The target is a bacterial DUF736 domain-containing protein.

Target sequence: MANIGTFTAQNNGFTGTVRTLTLNVKARFIPCDKSSEHAPDFRIQTLGGYDIGAAWQKISQAERPYLSVTLDDPSFPATLYARLIEEENGKHQLIWSRSKPSA

Starting minibinder sequence: GIDRLIRRLERLVDQGRVQAALDVAREAVELAERGGVSPRQFERYKRILRRLARLAKRGPNAEEKLMFIDNVEDRMEPAANREEYEAWRRRNR

The predicted pose of the binder on its target:
Amino acid sequence: MANIGTFTAQNNGFTGTVRTLTLNVKARFIPCDKSSEHAPDFRIQTLGGYDIGAAWQKISQAERPYLSVTLDDPSFPATLYARLIEEENGKHQLIWSRSKPSA
Amino acid sequence: GIDRLIRRLERLVDQGRVQAALDVAREAVELAERGGVSPRQFERYKRILRRLARLAKRGPNAEEKLMFIDNVEDRMEPAANREEYEAWRRRNR
Repeated sequence: MANIGTFTAQNNGFTGTVRTLTLNVKARFIPCDKSSEHAPDFRIQTLGGYDIGAAWQKISQAERPYLSVTLDDPSFPATLYARLIEEENGKHQLIWSRSKPSA
Repeated sequence: GIDRLIRRLERLVDQGRVQAALDVAREAVELAERGGVSPRQFERYKRILRRLARLAKRGPNAEEKLMFIDNVEDRMEPAANREEYEAWRRRNR
């Protein structure tokens, strides 16, 4: 797993940075009204307003809240799946994991 | 197809074979990402994953296994609701 961003709560959403080897963008999680059960709870935009993804509020199997995050753009080779998780200090980390065979 | 993997997943969970079930759960999401999955198939998958999580909580490496279960569910959801999600993306640009 890898930390690919750090976010703080702002404006009923989150603001922070997505950073990978090829990405370094400031982004916002902007709340959306759910129009249906499967609709996202947040849209994700760069600070310039470019849509790059969505997030859904979830409760983990360990009974902790998190956001399930998708980031997607024509420049990506595949959709990026991550989760936004609150740390003990109130900061939120964007955690990515690669699908790997079990060891 | 994916129905066969979901049935195999359920049988492994019924048998209490946690690690084997996790492997099949991963195979199911990989197939769903390539070939799709219906909302009904996804609901069945989720119900089985809840049962698997209860077993994994009692065994070794519980935290890692529970995170893995969350990940495969989260990956399969867009595959089951792809048209709805893509329509939402277009409306919210």

All structures and binding effects described here come from computation, not measurement.

## Mutant 1: N71L

Q: The binder's Asn71, on helix 4, hydrogen-bonds to the target's Arg83 and Ser97. What's the likely effect of N71L?

A: Likely no real change, so the starting design stays. Leucine gives up those bonds and rests against target Ser99, which may offset the loss.

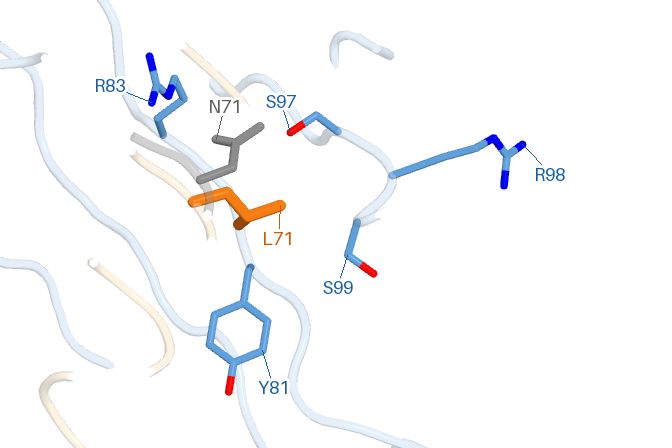
N71L near target Arg83, Ser97 and Ser99, with the old side chain gray, the new one orange and target residues blue. These views use one predicted model apiece and draw its polar contacts as dashes; the text goes by what most predictions agree on, which may be fewer bonds.

## Mutant 2: N92D

Q: Binder Asn92, at the end of helix 4, only grazes target Cys32, Arg43 and Asp51. Where does N92D stand against the best design so far?

A: Level in predicted binding, and it is not kept. Aspartate merely brushes target Arg43, probably too loosely for their opposite charges to help.

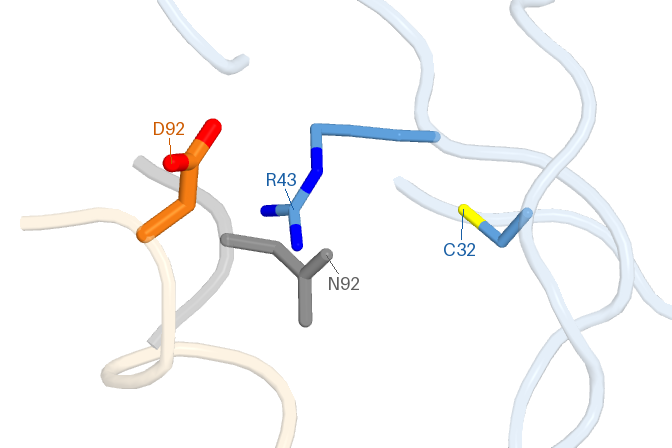
N92D with target Cys32 and Arg43.

## Mutant 3: I69V

Q: Binder Ile69, on helix 4, lies against target Gln61. What is the expected outcome of I69V?

A: Probably unchanged binding, so isoleucine stays. The smaller valine still reaches Gln61. Elsewhere, gains and losses may cancel: binder Glu73 forms a salt bridge with target Lys58, while binder Leu66 leaves target Ala62.

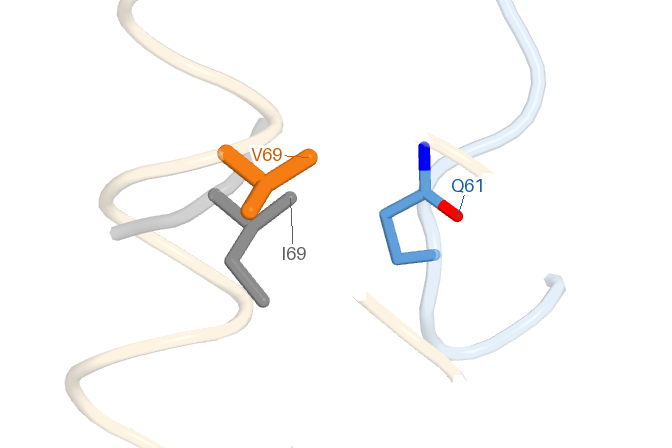
I69V with target Gln61.

## Mutant 4: R75L

Q: Binder Arg75, on helix 4, leans on target Tyr81 and hydrogen-bonds to target Ser99. What's the likely effect of R75L?

A: Likely a loss in binding, so arginine stays. Leucine keeps the tyrosine contact but cannot bond to Ser99, and binder Asp74 loses its hydrogen bond to target Ser68. These polar losses may explain the drop.

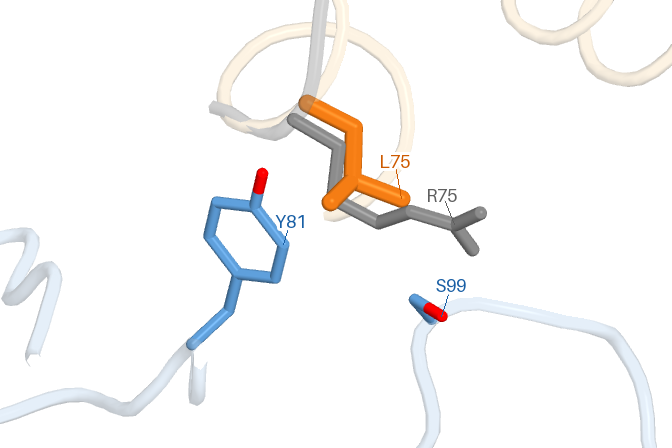
R75L with target Tyr81 and Ser99.

## Mutant 5: D23S

Q: Binder Asp23, on helix 2, makes no lasting contact with the target. How does D23S compare with the best design so far?

A: It is predicted to bind about equally and is set aside. Serine only skims target Pro101, suggesting a peripheral position.

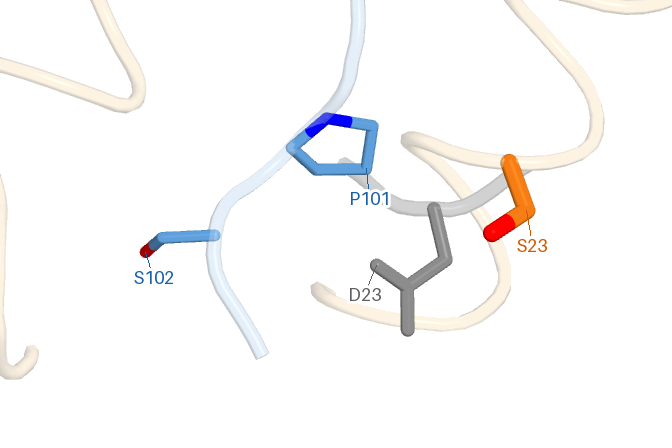
D23S with target Pro101 and Ser102.

## Mutant 6: D70N

Q: Binder Asp70, on helix 4, sits against target Ser60, Gln61 and Tyr66, hydrogen-bonds to the Gln61 backbone and forms a salt bridge with target Arg83. What outcome is expected for D70N?

A: Probably much weaker binding, so aspartate stays. Asparagine keeps the backbone bond and the Ser60 contact but loses the salt bridge and the other packing. Because the two side chains are so alike in shape, the missing charge is the likeliest cause.

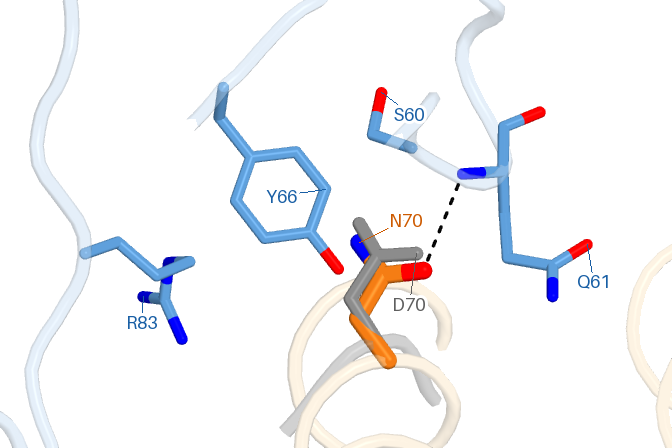
D70N with target Ser60, Gln61, Tyr66 and Arg83.

## Mutant 7: D70P

Q: Binder Asp70 links the target's Gln61 backbone and Arg83. What's the likely effect of D70P?

A: Likely a large loss in binding, and it is dropped. The mutant cannot be placed reliably on the target, so its contacts are unknown. Proline removes the charge and, lacking a backbone NH, may also distort helix 4.

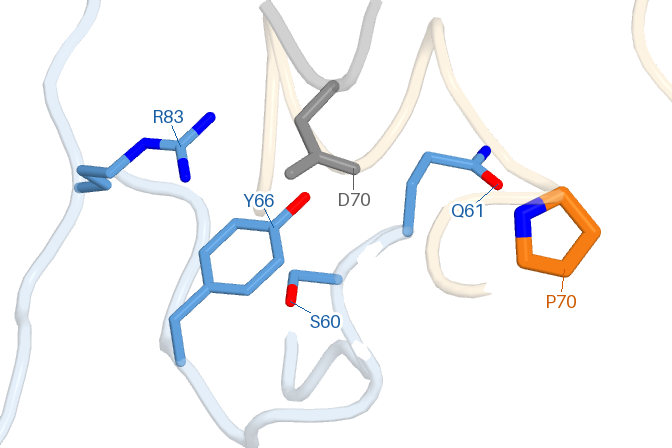
D70P laid onto the earlier design's pose, with target Ser60, Gln61, Tyr66 and Arg83.

## Mutant 8: R26Y

Q: Binder Arg26, on helix 2, hardly reaches target Ser99, Lys100 and Pro101. Where does R26Y stand against the best design so far?

A: Ahead in predicted binding, and it is carried forward. Tyrosine settles against Ser99 and Lys100, perhaps because its ring offers this loop a broad surface without putting positive charge beside the lysine. Binder Pro78 also gains contact with target Trp56.

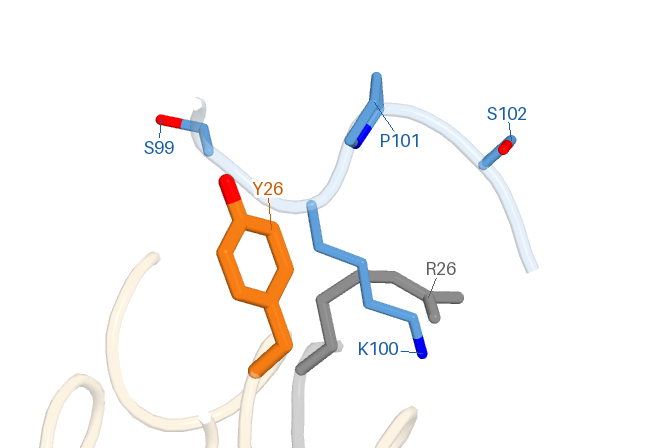
R26Y with target Ser99, Lys100 and Pro101.

## Mutant 9: A20E

Q: Binder Ala20, on helix 2, has no stable partner on the target. What is the expected outcome of A20E?

A: Probably unchanged binding, so alanine stays. Glutamate finds no partner either, presumably leaving its charge with little influence.

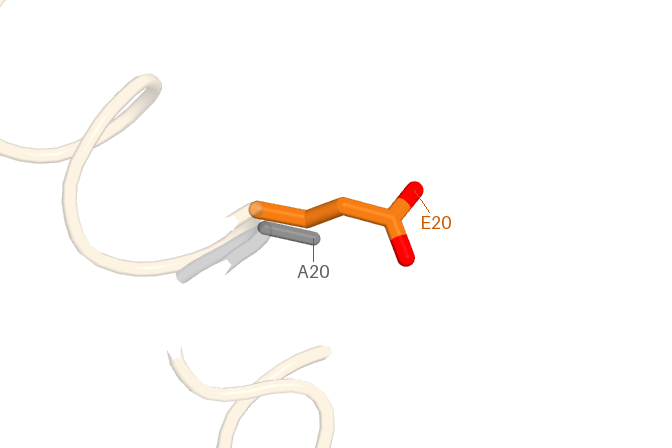
A20E, with no target residue close enough to draw.

## Mutant 10: N81Y

Q: Binder Asn81, on helix 4, rests on target His38. What's the likely effect of N81Y?

A: Likely a gain in binding, giving R26Y+N81Y as the best design so far. Tyrosine meets the same histidine, and its aromatic ring may fit there better than a small amide. Further along, binder Trp88 gains contact with target Ala39, and binder Asn92 makes a backbone hydrogen bond to target Arg43.

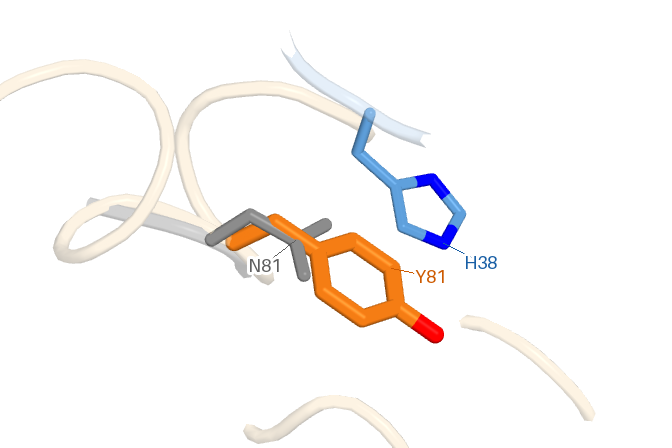
N81Y with target His38.

## Mutant 11: D74L

Q: Binder Asp74, on helix 4, hydrogen-bonds to target Tyr66 and Ser68 and forms a salt bridge with target Lys58. How does D74L compare with the best design so far?

A: It falls far behind in predicted binding and is discarded. Leucine touches target Ser68 and Tyr81 but makes none of those polar bonds. Nonpolar contact seems a poor substitute among hydroxyl groups and a lysine.

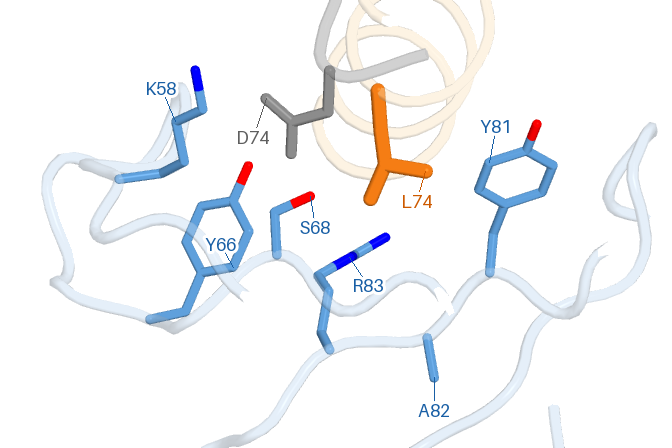
D74L with target Lys58, Tyr66, Ser68 and Tyr81.

## Mutant 12: F68Y

Q: Binder Phe68, on helix 4, lies against target Pro101. What outcome is expected for F68Y?

A: Probably unchanged binding, so phenylalanine stays. Tyrosine keeps the proline contact, and its hydroxyl appears to add nothing.

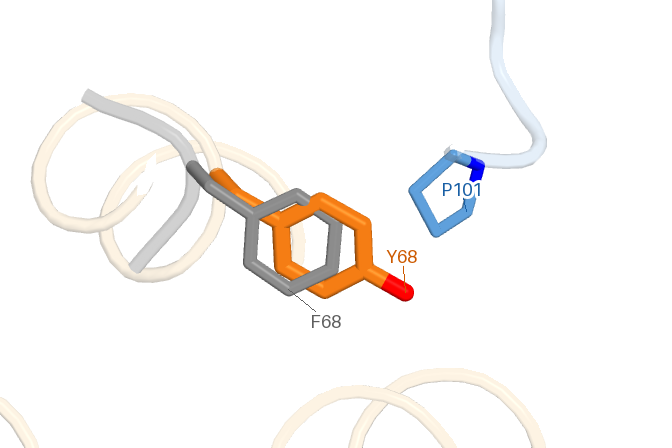
F68Y with target Pro101.

## Mutant 13: E63Q

Q: Binder Glu63, early in helix 4, has no persistent target contact. What's the likely effect of E63Q?

A: Likely no real change, and it is not kept. Glutamine is equally unengaged, suggesting that this charge matters little.

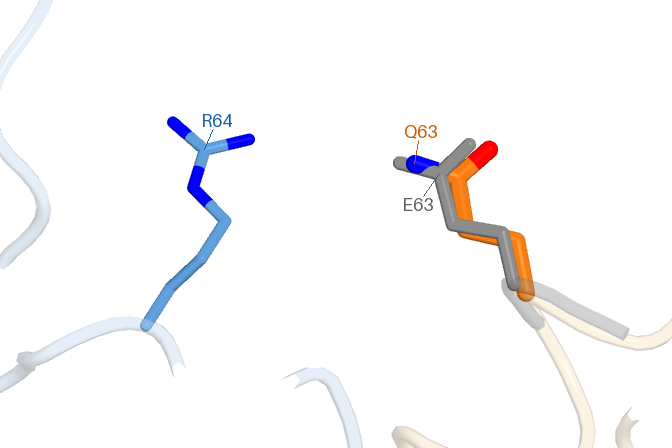
E63Q with target Arg64.

## Mutant 14: D70Y

Q: Binder Asp70 now nestles among target Ser60, Tyr66 and Arg83, with its salt bridge and backbone bond intact. Where does D70Y stand against the best design so far?

A: Far behind in predicted binding, so aspartate stays. Tyrosine touches only target Gln61, which loses contact with binder Ala53, Leu66 and Ile69. Binder Asp74 picks up a salt bridge to Arg83 without rescuing the mutant. As with asparagine and proline, lost charge is a plausible cause, perhaps compounded by bulk.

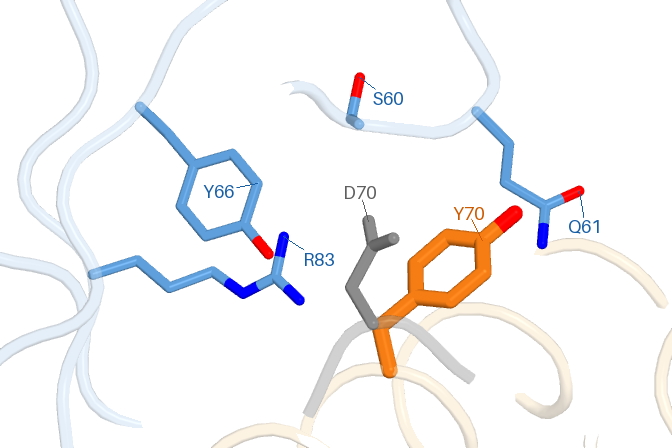
D70Y with target Ser60, Gln61, Tyr66 and Arg83.

## Mutant 15: P78F

Q: Binder Pro78, within helix 4, touches target Trp56. What is the expected outcome of P78F?

A: Probably improved binding, and the mutation is kept. Phenylalanine spans Trp56, Thr70 and Tyr81 on the target's strands, a largely aromatic patch that plausibly suits a big nonpolar ring. Removing proline may also steady the helix. Nearby, the binder's own Tyr81 gains a hydrogen bond to target His38, although binder Asp74 loses its salt bridge to target Lys58.

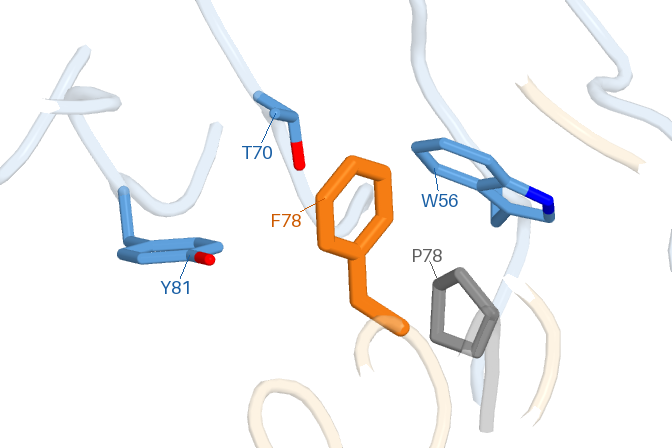
P78F with target Trp56, Thr70 and Tyr81.

## Mutant 16: F68V

Q: Binder Phe68 now rests against target Lys100 and Pro101. What's the likely effect of F68V?

A: Likely no real change, so phenylalanine stays. Valine loses those contacts at no evident cost. Together with F68Y, this suggests that they contribute little.

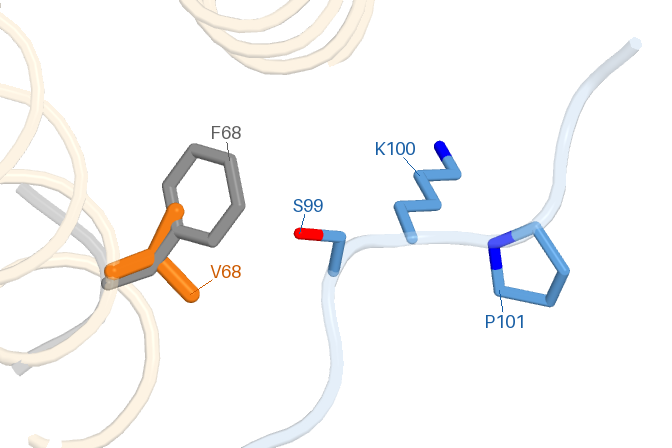
F68V with target Ser99, Lys100 and Pro101.

## The resulting design

The best design overall is R26Y+N81Y+P78F, predicted to bind far better than the start, with a confidently modelled interface.

Final sequence: GIDRLIRRLERLVDQGRVQAALDVAYEAVELAERGGVSPRQFERYKRILRRLARLAKRGPNAEEKLMFIDNVEDRMEFAAYREEYEAWRRRNR

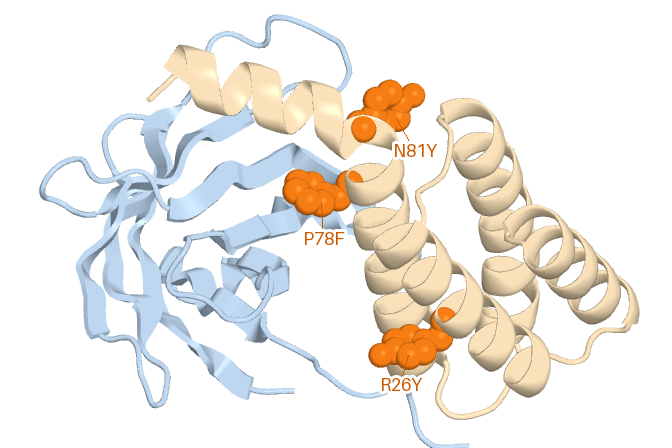
The final complex, with the target pale blue, the binder pale orange and the R26Y+N81Y+P78F side chains as orange spheres.

## What this target wants

The predictions favor a binder helix with a polar anchor on the target's strands. Binder Asp70 pairs with target Arg83 and bonds to the target's Gln61 backbone, while binder Asp74 bonds to target Tyr66 and Ser68. Both positions appear to need a short acidic side chain. At binder position 75, beside target Tyr81, arginine is favored over leucine.

Around that anchor, the predictions favor aromatic rings: binder Phe78 on target Trp56, Thr70 and Tyr81, binder Tyr81 on target His38, and binder Tyr26 on target Lys100. Binder Tyr85 and Trp88 extend the interface over target Pro40 and Ala54, though no mutant tests them.

The mutations tried at binder positions 20, 23, 63, 68, 69, 71 and 92 make little predicted difference. The ones to avoid are those expected to strip the anchor of its charge and hydrogen bonds: leucine at binder position 75 and, above all, leucine at 74 or asparagine, proline or tyrosine at 70.